The target is an addiction module antidote protein from Gammaproteobacteria, or possibly one domain of it. The site of interest combines its N-terminal loop with a neighbouring helical surface, where hydrophobic side chains lie beside acidic ones.

Target sequence: MALKLEPFNPVEMLETDDEIAHFLAEAYLDDDPAVFVLALGDVVKKKGVAQLARQTGLSRESLYKTFNGRVQPRWDTVHRLLKSLGVKLTVAA

The binder is an antibody Fv, which starts as: VH: QVQLVESGGGVVQPGRSLRLSCAASGFTFGWYNMHWVRQAPGKGLEWVAVITHDESKKSYIESVKGRFTISRDNSKNTLYLQMNSLRVEDTAVYYCALMGSGVFRGRNNWGQGTLVTVSS VL: DVVMTQSPLSLAVTLGQPASISCRSTQSLVNSNGDIQLNWFQQRPGQSPRRLIYKVSNRNSGVPDRFSGSESGTDFTLKISRVEAEDVGLYYCMQSYETPYTFGQGTKVEIK

Modelled complex:
Amino acid sequence: MALKLEPFNPVEMLETDDEIAHFLAEAYLDDDPAVFVLALGDVVKKKGVAQLARQTGLSRESLYKTFNGRVQPRWDTVHRLLKSLGVKLTVAA
Amino acid sequence: QVQLVESGGGVVQPGRSLRLSCAASGFTFGWYNMHWVRQAPGKGLEWVAVITHDESKKSYIESVKGRFTISRDNSKNTLYLQMNSLRVEDTAVYYCALMGSGVFRGRNNWGQGTLVTVSS
Amino acid sequence: DVVMTQSPLSLAVTLGQPASISCRSTQSLVNSNGDIQLNWFQQRPGQSPRRLIYKVSNRNSGVPDRFSGSESGTDFTLKISRVEAEDVGLYYCMQSYETPYTFGQGTKVEIK
Repeated sequence: MALKLEPFNPVEMLETDDEIAHFLAEAYLDDDPAVFVLALGDVVKKKGVAQLARQTGLSRESLYKTFNGRVQPRWDTVHRLLKSLGVKLTVAA
Repeated sequence: QVQLVESGGGVVQPGRSLRLSCAASGFTFGWYNMHWVRQAPGKGLEWVAVITHDESKKSYIESVKGRFTISRDNSKNTLYLQMNSLRVEDTAVYYCALMGSGVFRGRNNWGQGTLVTVSS
Repeated sequence: DVVMTQSPLSLAVTLGQPASISCRSTQSLVNSNGDIQLNWFQQRPGQSPRRLIYKVSNRNSGVPDRFSGSESGTDFTLKISRVEAEDVGLYYCMQSYETPYTFGQGTKVEIK
């Protein structure tokens, strides 16, 4: 039987902050920076755009535009979102 | 760093069985559908089978249906191919392959392959 | 099954010159999202295959920009703008629209 394999998006299974951080970390390791942006957008959608807009002070319109895949977000937008998600960035020596 | 390492190949007579394993590391194995692709000596690539990330769906090329079984153990990060009733035409290098999708659609990794030789 | 037909099967190219490989499918490869599920792979001598291009024209990470892909309907083309010595090997198109996934016959590229 021919199968048309639909994309699986692991974001649907993420339940803890550690799992979210792991998902974002794997996406960050991709050489294409758009991969991380799309992954962050998926996490934002899962957590709730309205909630994150309130927590970050960003407009809902700004969040939707940022993660529709058509532009790269500003770093300050990314930084605010990561802090609100409880994601801590470190630099490996 | 993504690594896929196949094992279990060897020389066997027609009608016998082999089980191939593929050890995965450096990525979250349970997020990906996994594939077996083979290449007969001096020939082109032939896709053999797929198993979905959650084991819910499997598909095979017609020539191996009923003889080969793809399986996985996500707790051990391992992909398997049970090959029964082997034929001379199954002689090939067998590759374990990761073909990404969704956010990770740009990810594509192959092991070095394991040789299966079926001869009288 | 979807049949993929490559041409030429063998190609000898002078260093620095362009090369072009064609692939034709027996049916449309456009999925429900509008994406065309056509891939190009390279296999250097003695190595495992690696994907160069997915969705017709998207280069994988680390693939030089001298590699490009295009389509017209069910006809697909891989181009190398300036062949280098490291480009010697086998090239395959593959459809990933539906199982069984199928490869073209392969094209051997060598330097003359």

All structures here are predicted, and every effect on binding is a computational judgement of the modelled interface, not a measurement. Binder residues are marked HC (heavy chain) or LC (light chain), and unmarked residues belong to the target. Numbering runs sequentially along each chain, without an antibody numbering scheme. Each step mutates the best design so far, called the template.

The first step changes HC valine 103 to leucine and LC valine 56 to alanine. Predicted binding is about as strong as in the template, which stays. In CDR-H3, HC Val103 rests on Ala39, while the longer leucine also reaches Phe23, Val35 and Leu38. LC position 56 makes no steady contact either way. Covering more hydrophobic surface brings no evident gain here.

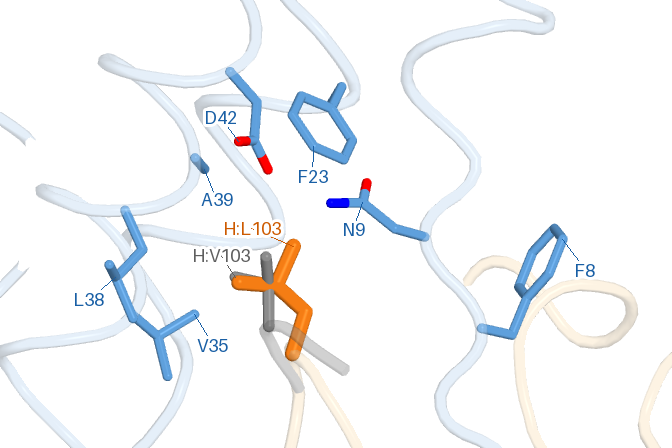
HC valine 103 to leucine near Phe23, Val35, Leu38 and Ala39, with the old side chain gray, the new one orange and target residues blue. In every panel, a dashed line is a polar contact in that particular model; some don't hold up in repeat predictions, and the text doesn't count them.

Next come HC glycine 30 to serine and LC isoleucine 36 to threonine. The computed outcome is essentially no change, and neither is kept. Both positions lie in their chain's first CDR and make no lasting contact before or after, which probably explains the tolerance.

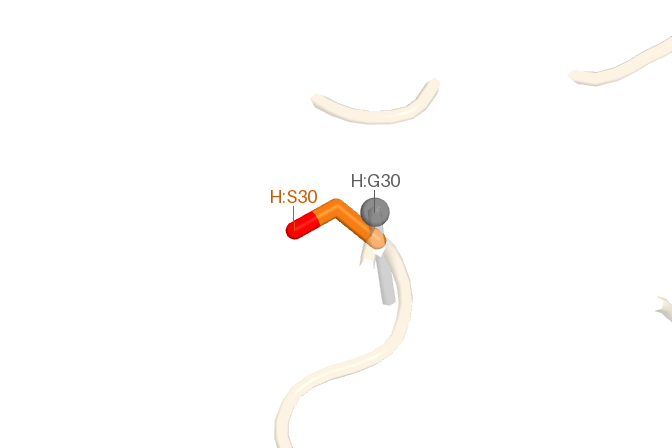
HC glycine 30 to serine, with no target residue close enough to be drawn.

Introduced into the template, HC serine 59 to proline and LC tyrosine 101 to methionine produce no net change in predicted binding. Proline lies against Leu3 as serine did, and methionine, like tyrosine, only grazes Leu5. LC Thr99 shifts its packing from Leu3 to Leu5. The N-terminal loop seems to trade one contact for another, and the template stands.

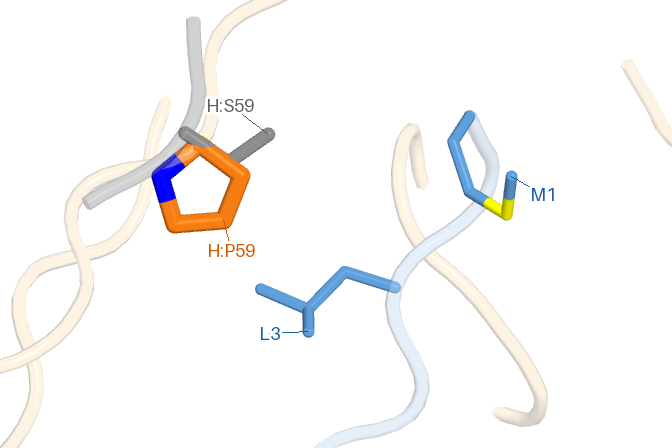
HC serine 59 to proline, beside Met1 and Leu3.

In the model, HC phenylalanine 27 to asparagine with LC serine 61 to glycine appears neutral, so both are dropped. HC Phe27 only brushes Glu26, whereas the asparagine packs and hydrogen bonds with His22. However, neighbouring HC Thr28 loses its hydrogen bonds to His22 and Glu26, and the glycine gives up the serine's bond to Asp31. Gains and losses may cancel.

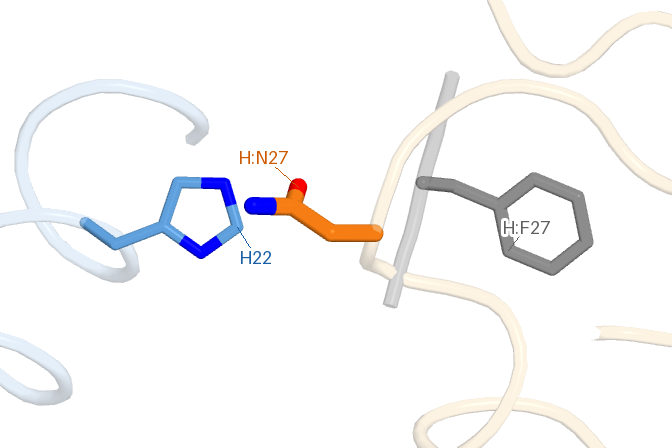
HC phenylalanine 27 to asparagine near His22, with the old binder laid onto the new pose.

Introducing HC tryptophan 31 to asparagine and HC lysine 58 to isoleucine decreases predicted affinity, and the pair is discarded. The broad tryptophan ring in CDR-H1 covers Pro10, His22, Phe23 and Glu26, bridging loop and helix. The small, polar asparagine reaches only Phe8 and Pro10. Since HC position 58 hardly meets Leu3 in either form, the lost ring is the likelier cause, though it is not tested alone.

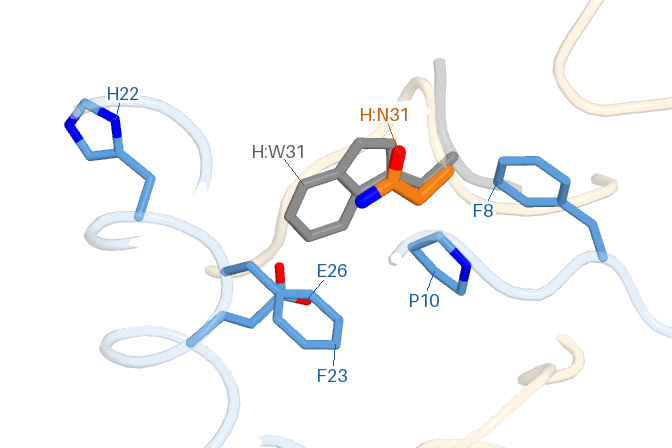
HC tryptophan 31 to asparagine, among Phe8, Pro10, His22, Phe23 and Glu26.

With LC serine 32 to tyrosine and LC tyrosine 97 to tryptophan, modelled binding matches the template, which is retained. The new tyrosine just skims Lys4 and Glu6, where serine had no steady contact. The tryptophan still lies against Lys4 but loses the hydrogen bond to it. LC Glu98 forms a salt bridge with that lysine, perhaps compensating.

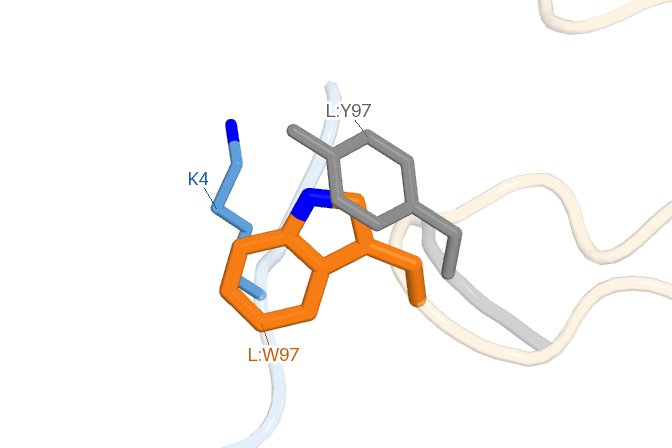
LC tyrosine 97 to tryptophan, next to Lys4.

The next step makes HC valine 103 to threonine and HC phenylalanine 104 to tyrosine. The predicted result is a decline, so neither is kept. The threonine leaves Ala39 and only grazes Leu38. HC Phe104 sits on Phe23, Glu26 and Ala27, but the tyrosine moves toward Val35, Leu38 and Ala39, keeping Phe23 and hydrogen bonding to Asn9 and Asp42. Hydroxyl groups must shed water to bind, and these new bonds may not repay that cost and the rearranged packing.

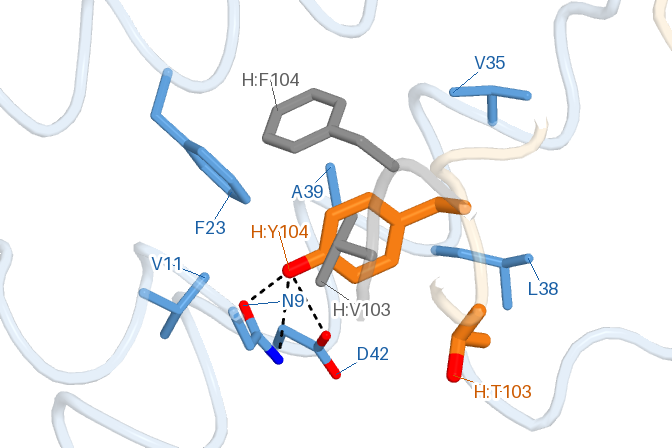
HC phenylalanine 104 to tyrosine and HC valine 103 to threonine near Asn9, Phe23, Val35, Leu38, Ala39 and Asp42, with the old binder laid onto the new pose.

HC glycine 102 to leucine and HC arginine 107 to asparagine together produce a loss in computed binding and are set aside. The short, neutral asparagine loses the arginine's salt bridge to Glu26. The leucine adds little, brushing Pro7 and Asn9 where glycine brushed Pro7, and HC Val103 slips off Ala39. Either the missing charge or a less flexible CDR-H3 could be responsible.

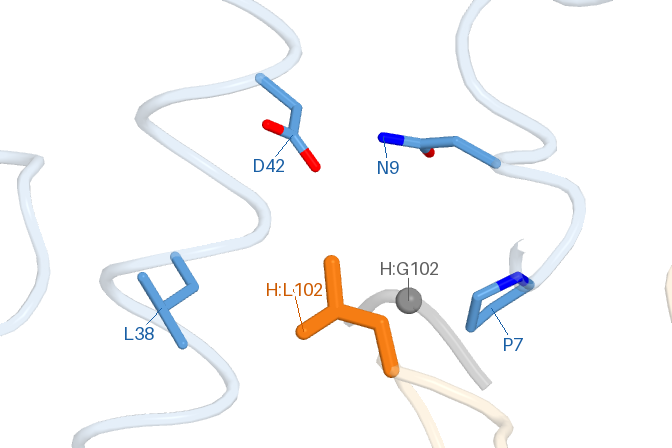
HC glycine 102 to leucine, near Pro7, Asn9, Leu38 and Asp42.

By prediction, HC valine 50 to alanine with HC valine 103 to isoleucine appears to leave binding unaffected, and the template stays. The isoleucine keeps Ala39 and adds Phe23. The smaller alanine nearly lets go of Leu5, but LC Thr99 and LC Tyr101 close in on it, apparently filling the gap. HC Ser59 also loses Leu3.

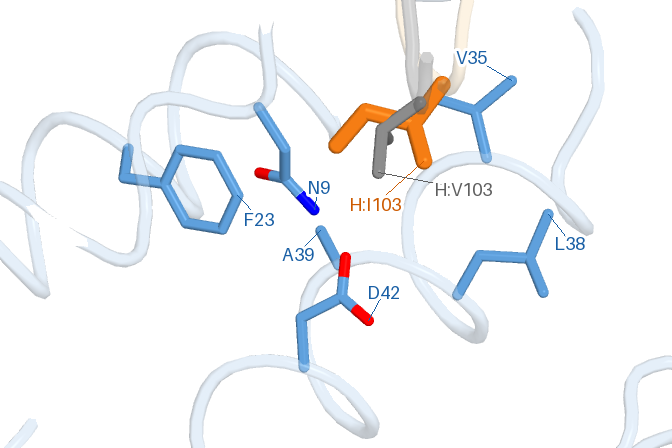
HC valine 103 to isoleucine, facing Phe23, Val35, Leu38 and Ala39.

Introducing HC threonine 28 to valine and HC serine 101 to alanine leaves predicted affinity about the same, and neither is adopted. Valine lacks threonine's hydroxyl, and the hydrogen bonds to His22 and Glu26 disappear. Alanine rests on Pro7 just as serine did. Among other shifts, HC Arg105 gains a salt bridge to Asp30. The threonine's bonds seem dispensable, or at least replaceable.

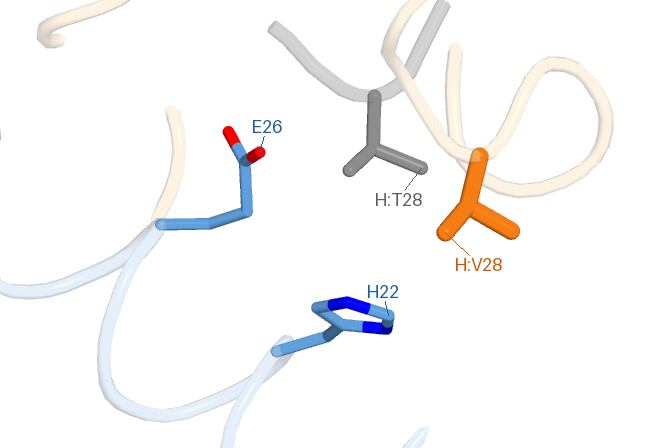
HC threonine 28 to valine, beside His22 and Glu26.

In the variant with HC phenylalanine 104 to glutamate and HC arginine 105 to valine, modelled binding is weaker than in the template, which remains. The glutamate abandons Phe23, Glu26 and Ala27 for Leu38, and HC Val103 loses Ala39. HC position 105 makes only glancing contacts either way. A negative charge plausibly suits this hydrophobic, acid-lined surface much less than an aromatic ring does.

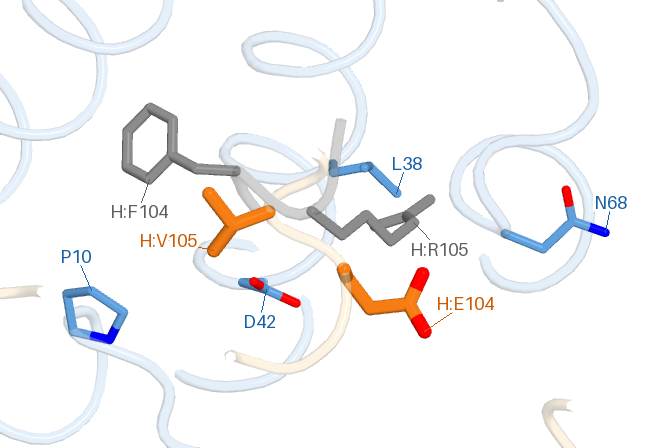
HC phenylalanine 104 to glutamate and HC arginine 105 to valine near Pro10, Leu38, Asp42 and Asn68, with the old binder laid onto the new pose.

Another step combines HC asparagine 33 to histidine with HC valine 103 to leucine. The computed outcome is an improvement, and this design becomes the template. The asparagine hardly reaches Leu5, whereas the histidine ring packs against it and hydrogen bonds to the Glu6 backbone. The leucine again extends from Ala39 to Phe23, Val35 and Leu38, while HC Gly106 and HC Arg107 gain hydrogen bonds to Asp30 and Glu26, respectively. Because this leucine brought no gain in the first step, the histidine or the combination probably matters, though histidine is never tried alone.

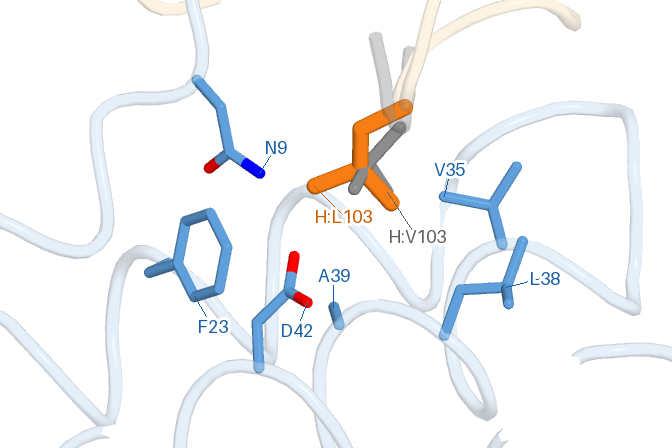
HC valine 103 to leucine, among Phe23, Val35, Leu38 and Ala39.

Placed in this template, HC leucine 103 to tyrosine and HC arginine 107 to lysine produce a drop in predicted binding and are not kept. The tyrosine keeps Phe23 and Ala39 and hydrogen bonds to Asp42 and the backbones of Leu38 and Ala39, but gives up packing on Val35 and Leu38. The lysine lies against Glu26 without arginine's hydrogen bond to its backbone. Aliphatic packing or arginine's multi-donor tip may be worth more than the new bonds.

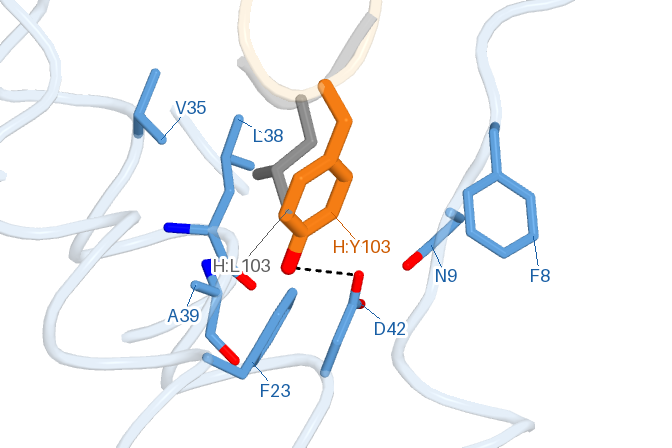
HC leucine 103 to tyrosine, near Asn9, Phe23, Val35, Leu38, Ala39 and Asp42.

In the model, HC serine 59 to isoleucine with LC glutamate 98 to tyrosine appears to compromise binding severely, and both are discarded. The tyrosine keeps glutamate's contact with Ala2 and adds Lys4, but lacks the charge to complement that lysine. The isoleucine loses Leu3, as does HC Lys57, and HC Trp31 leaves Phe8. The hold on the N-terminal loop seems to loosen. Still, HC position 59 accepted proline and lost Leu3 earlier without penalty, so the contacts do not fully explain so large a fall.

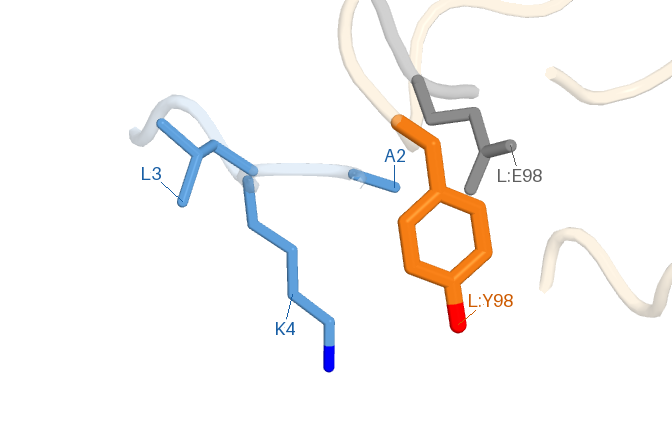
LC glutamate 98 to tyrosine, beside Ala2, Leu3 and Lys4.

Introducing HC tyrosine 32 to phenylalanine and HC arginine 105 to alanine increases predicted affinity, giving a new template. Both remove polar contacts present in the previous template: the tyrosine's hydrogen bond to Glu26 and the arginine's salt bridge to Asp32. Meanwhile HC Arg107 packs against Glu26 and gains a salt bridge to Asp30, HC Ser101 settles on Pro7, and HC Phe104 leaves Pro10 and Phe23. The pair may let HC Arg107 sit better among the acidic residues, but neither mutation can be credited alone.

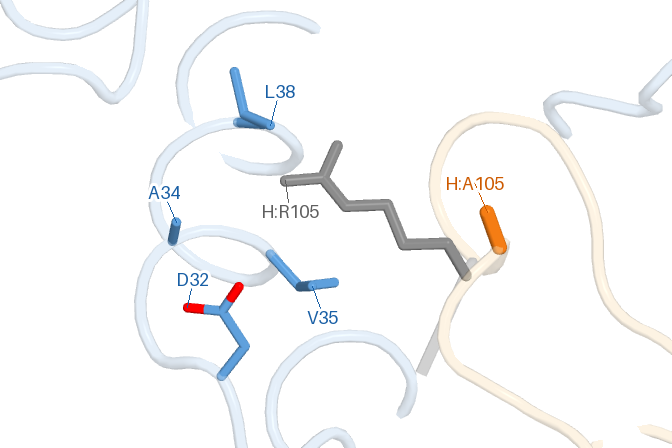
HC arginine 105 to alanine, near Asp32, Ala34, Val35 and Leu38.

This is the best design overall, carrying HC Phe32, HC His33, HC Leu103 and HC Ala105. It is predicted to bind far better than the starting design, with a confidently modelled interface.

Final sequence: VH: QVQLVESGGGVVQPGRSLRLSCAASGFTFGWFHMHWVRQAPGKGLEWVAVITHDESKKSYIESVKGRFTISRDNSKNTLYLQMNSLRVEDTAVYYCALMGSGLFAGRNNWGQGTLVTVSS VL: DVVMTQSPLSLAVTLGQPASISCRSTQSLVNSNGDIQLNWFQQRPGQSPRRLIYKVSNRNSGVPDRFSGSESGTDFTLKISRVEAEDVGLYYCMQSYETPYTFGQGTKVEIK

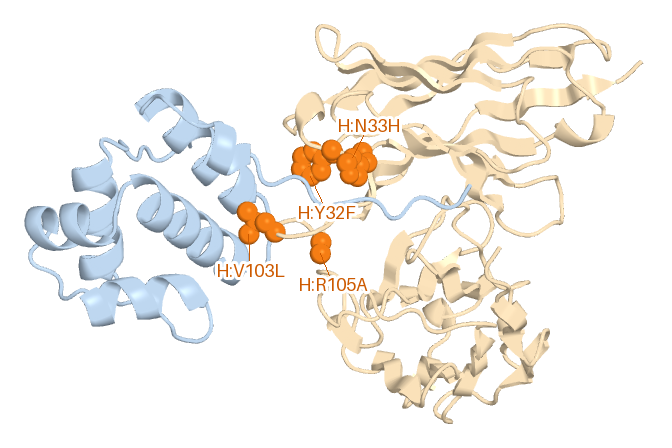
The final complex, with the target pale blue, the binder pale orange and side chains that differ from the start as orange spheres.

For this target, the predictions favor a binder that holds both the N-terminal loop and the helices. On the helical side, that means a large aromatic at HC 31 spanning Phe8, Pro10, His22 and Phe23, an aliphatic residue such as leucine at HC 103 against Phe23, Val35, Leu38 and Ala39, and phenylalanine at HC 104. Arginine at HC 107 pairs with Glu26 and Asp30, in a design with nonpolar residues at HC 32 and HC 105. Along the loop, the favored arrangement has HC His33 on Leu5 and the Glu6 backbone, with LC Tyr97, LC Glu98 and LC Thr99 holding Ala2 through Lys4.

Since mutations come in pairs, the cautions are tentative. The predictions disfavor a small polar residue at HC 31, hydroxyl-bearing side chains at HC 103, tyrosine or glutamate at HC 104, asparagine or lysine at HC 107, and especially HC Ile59 together with LC Tyr98. Overall, they favor well-seated hydrophobic packing and a well-placed arginine over simply adding hydrogen bonds.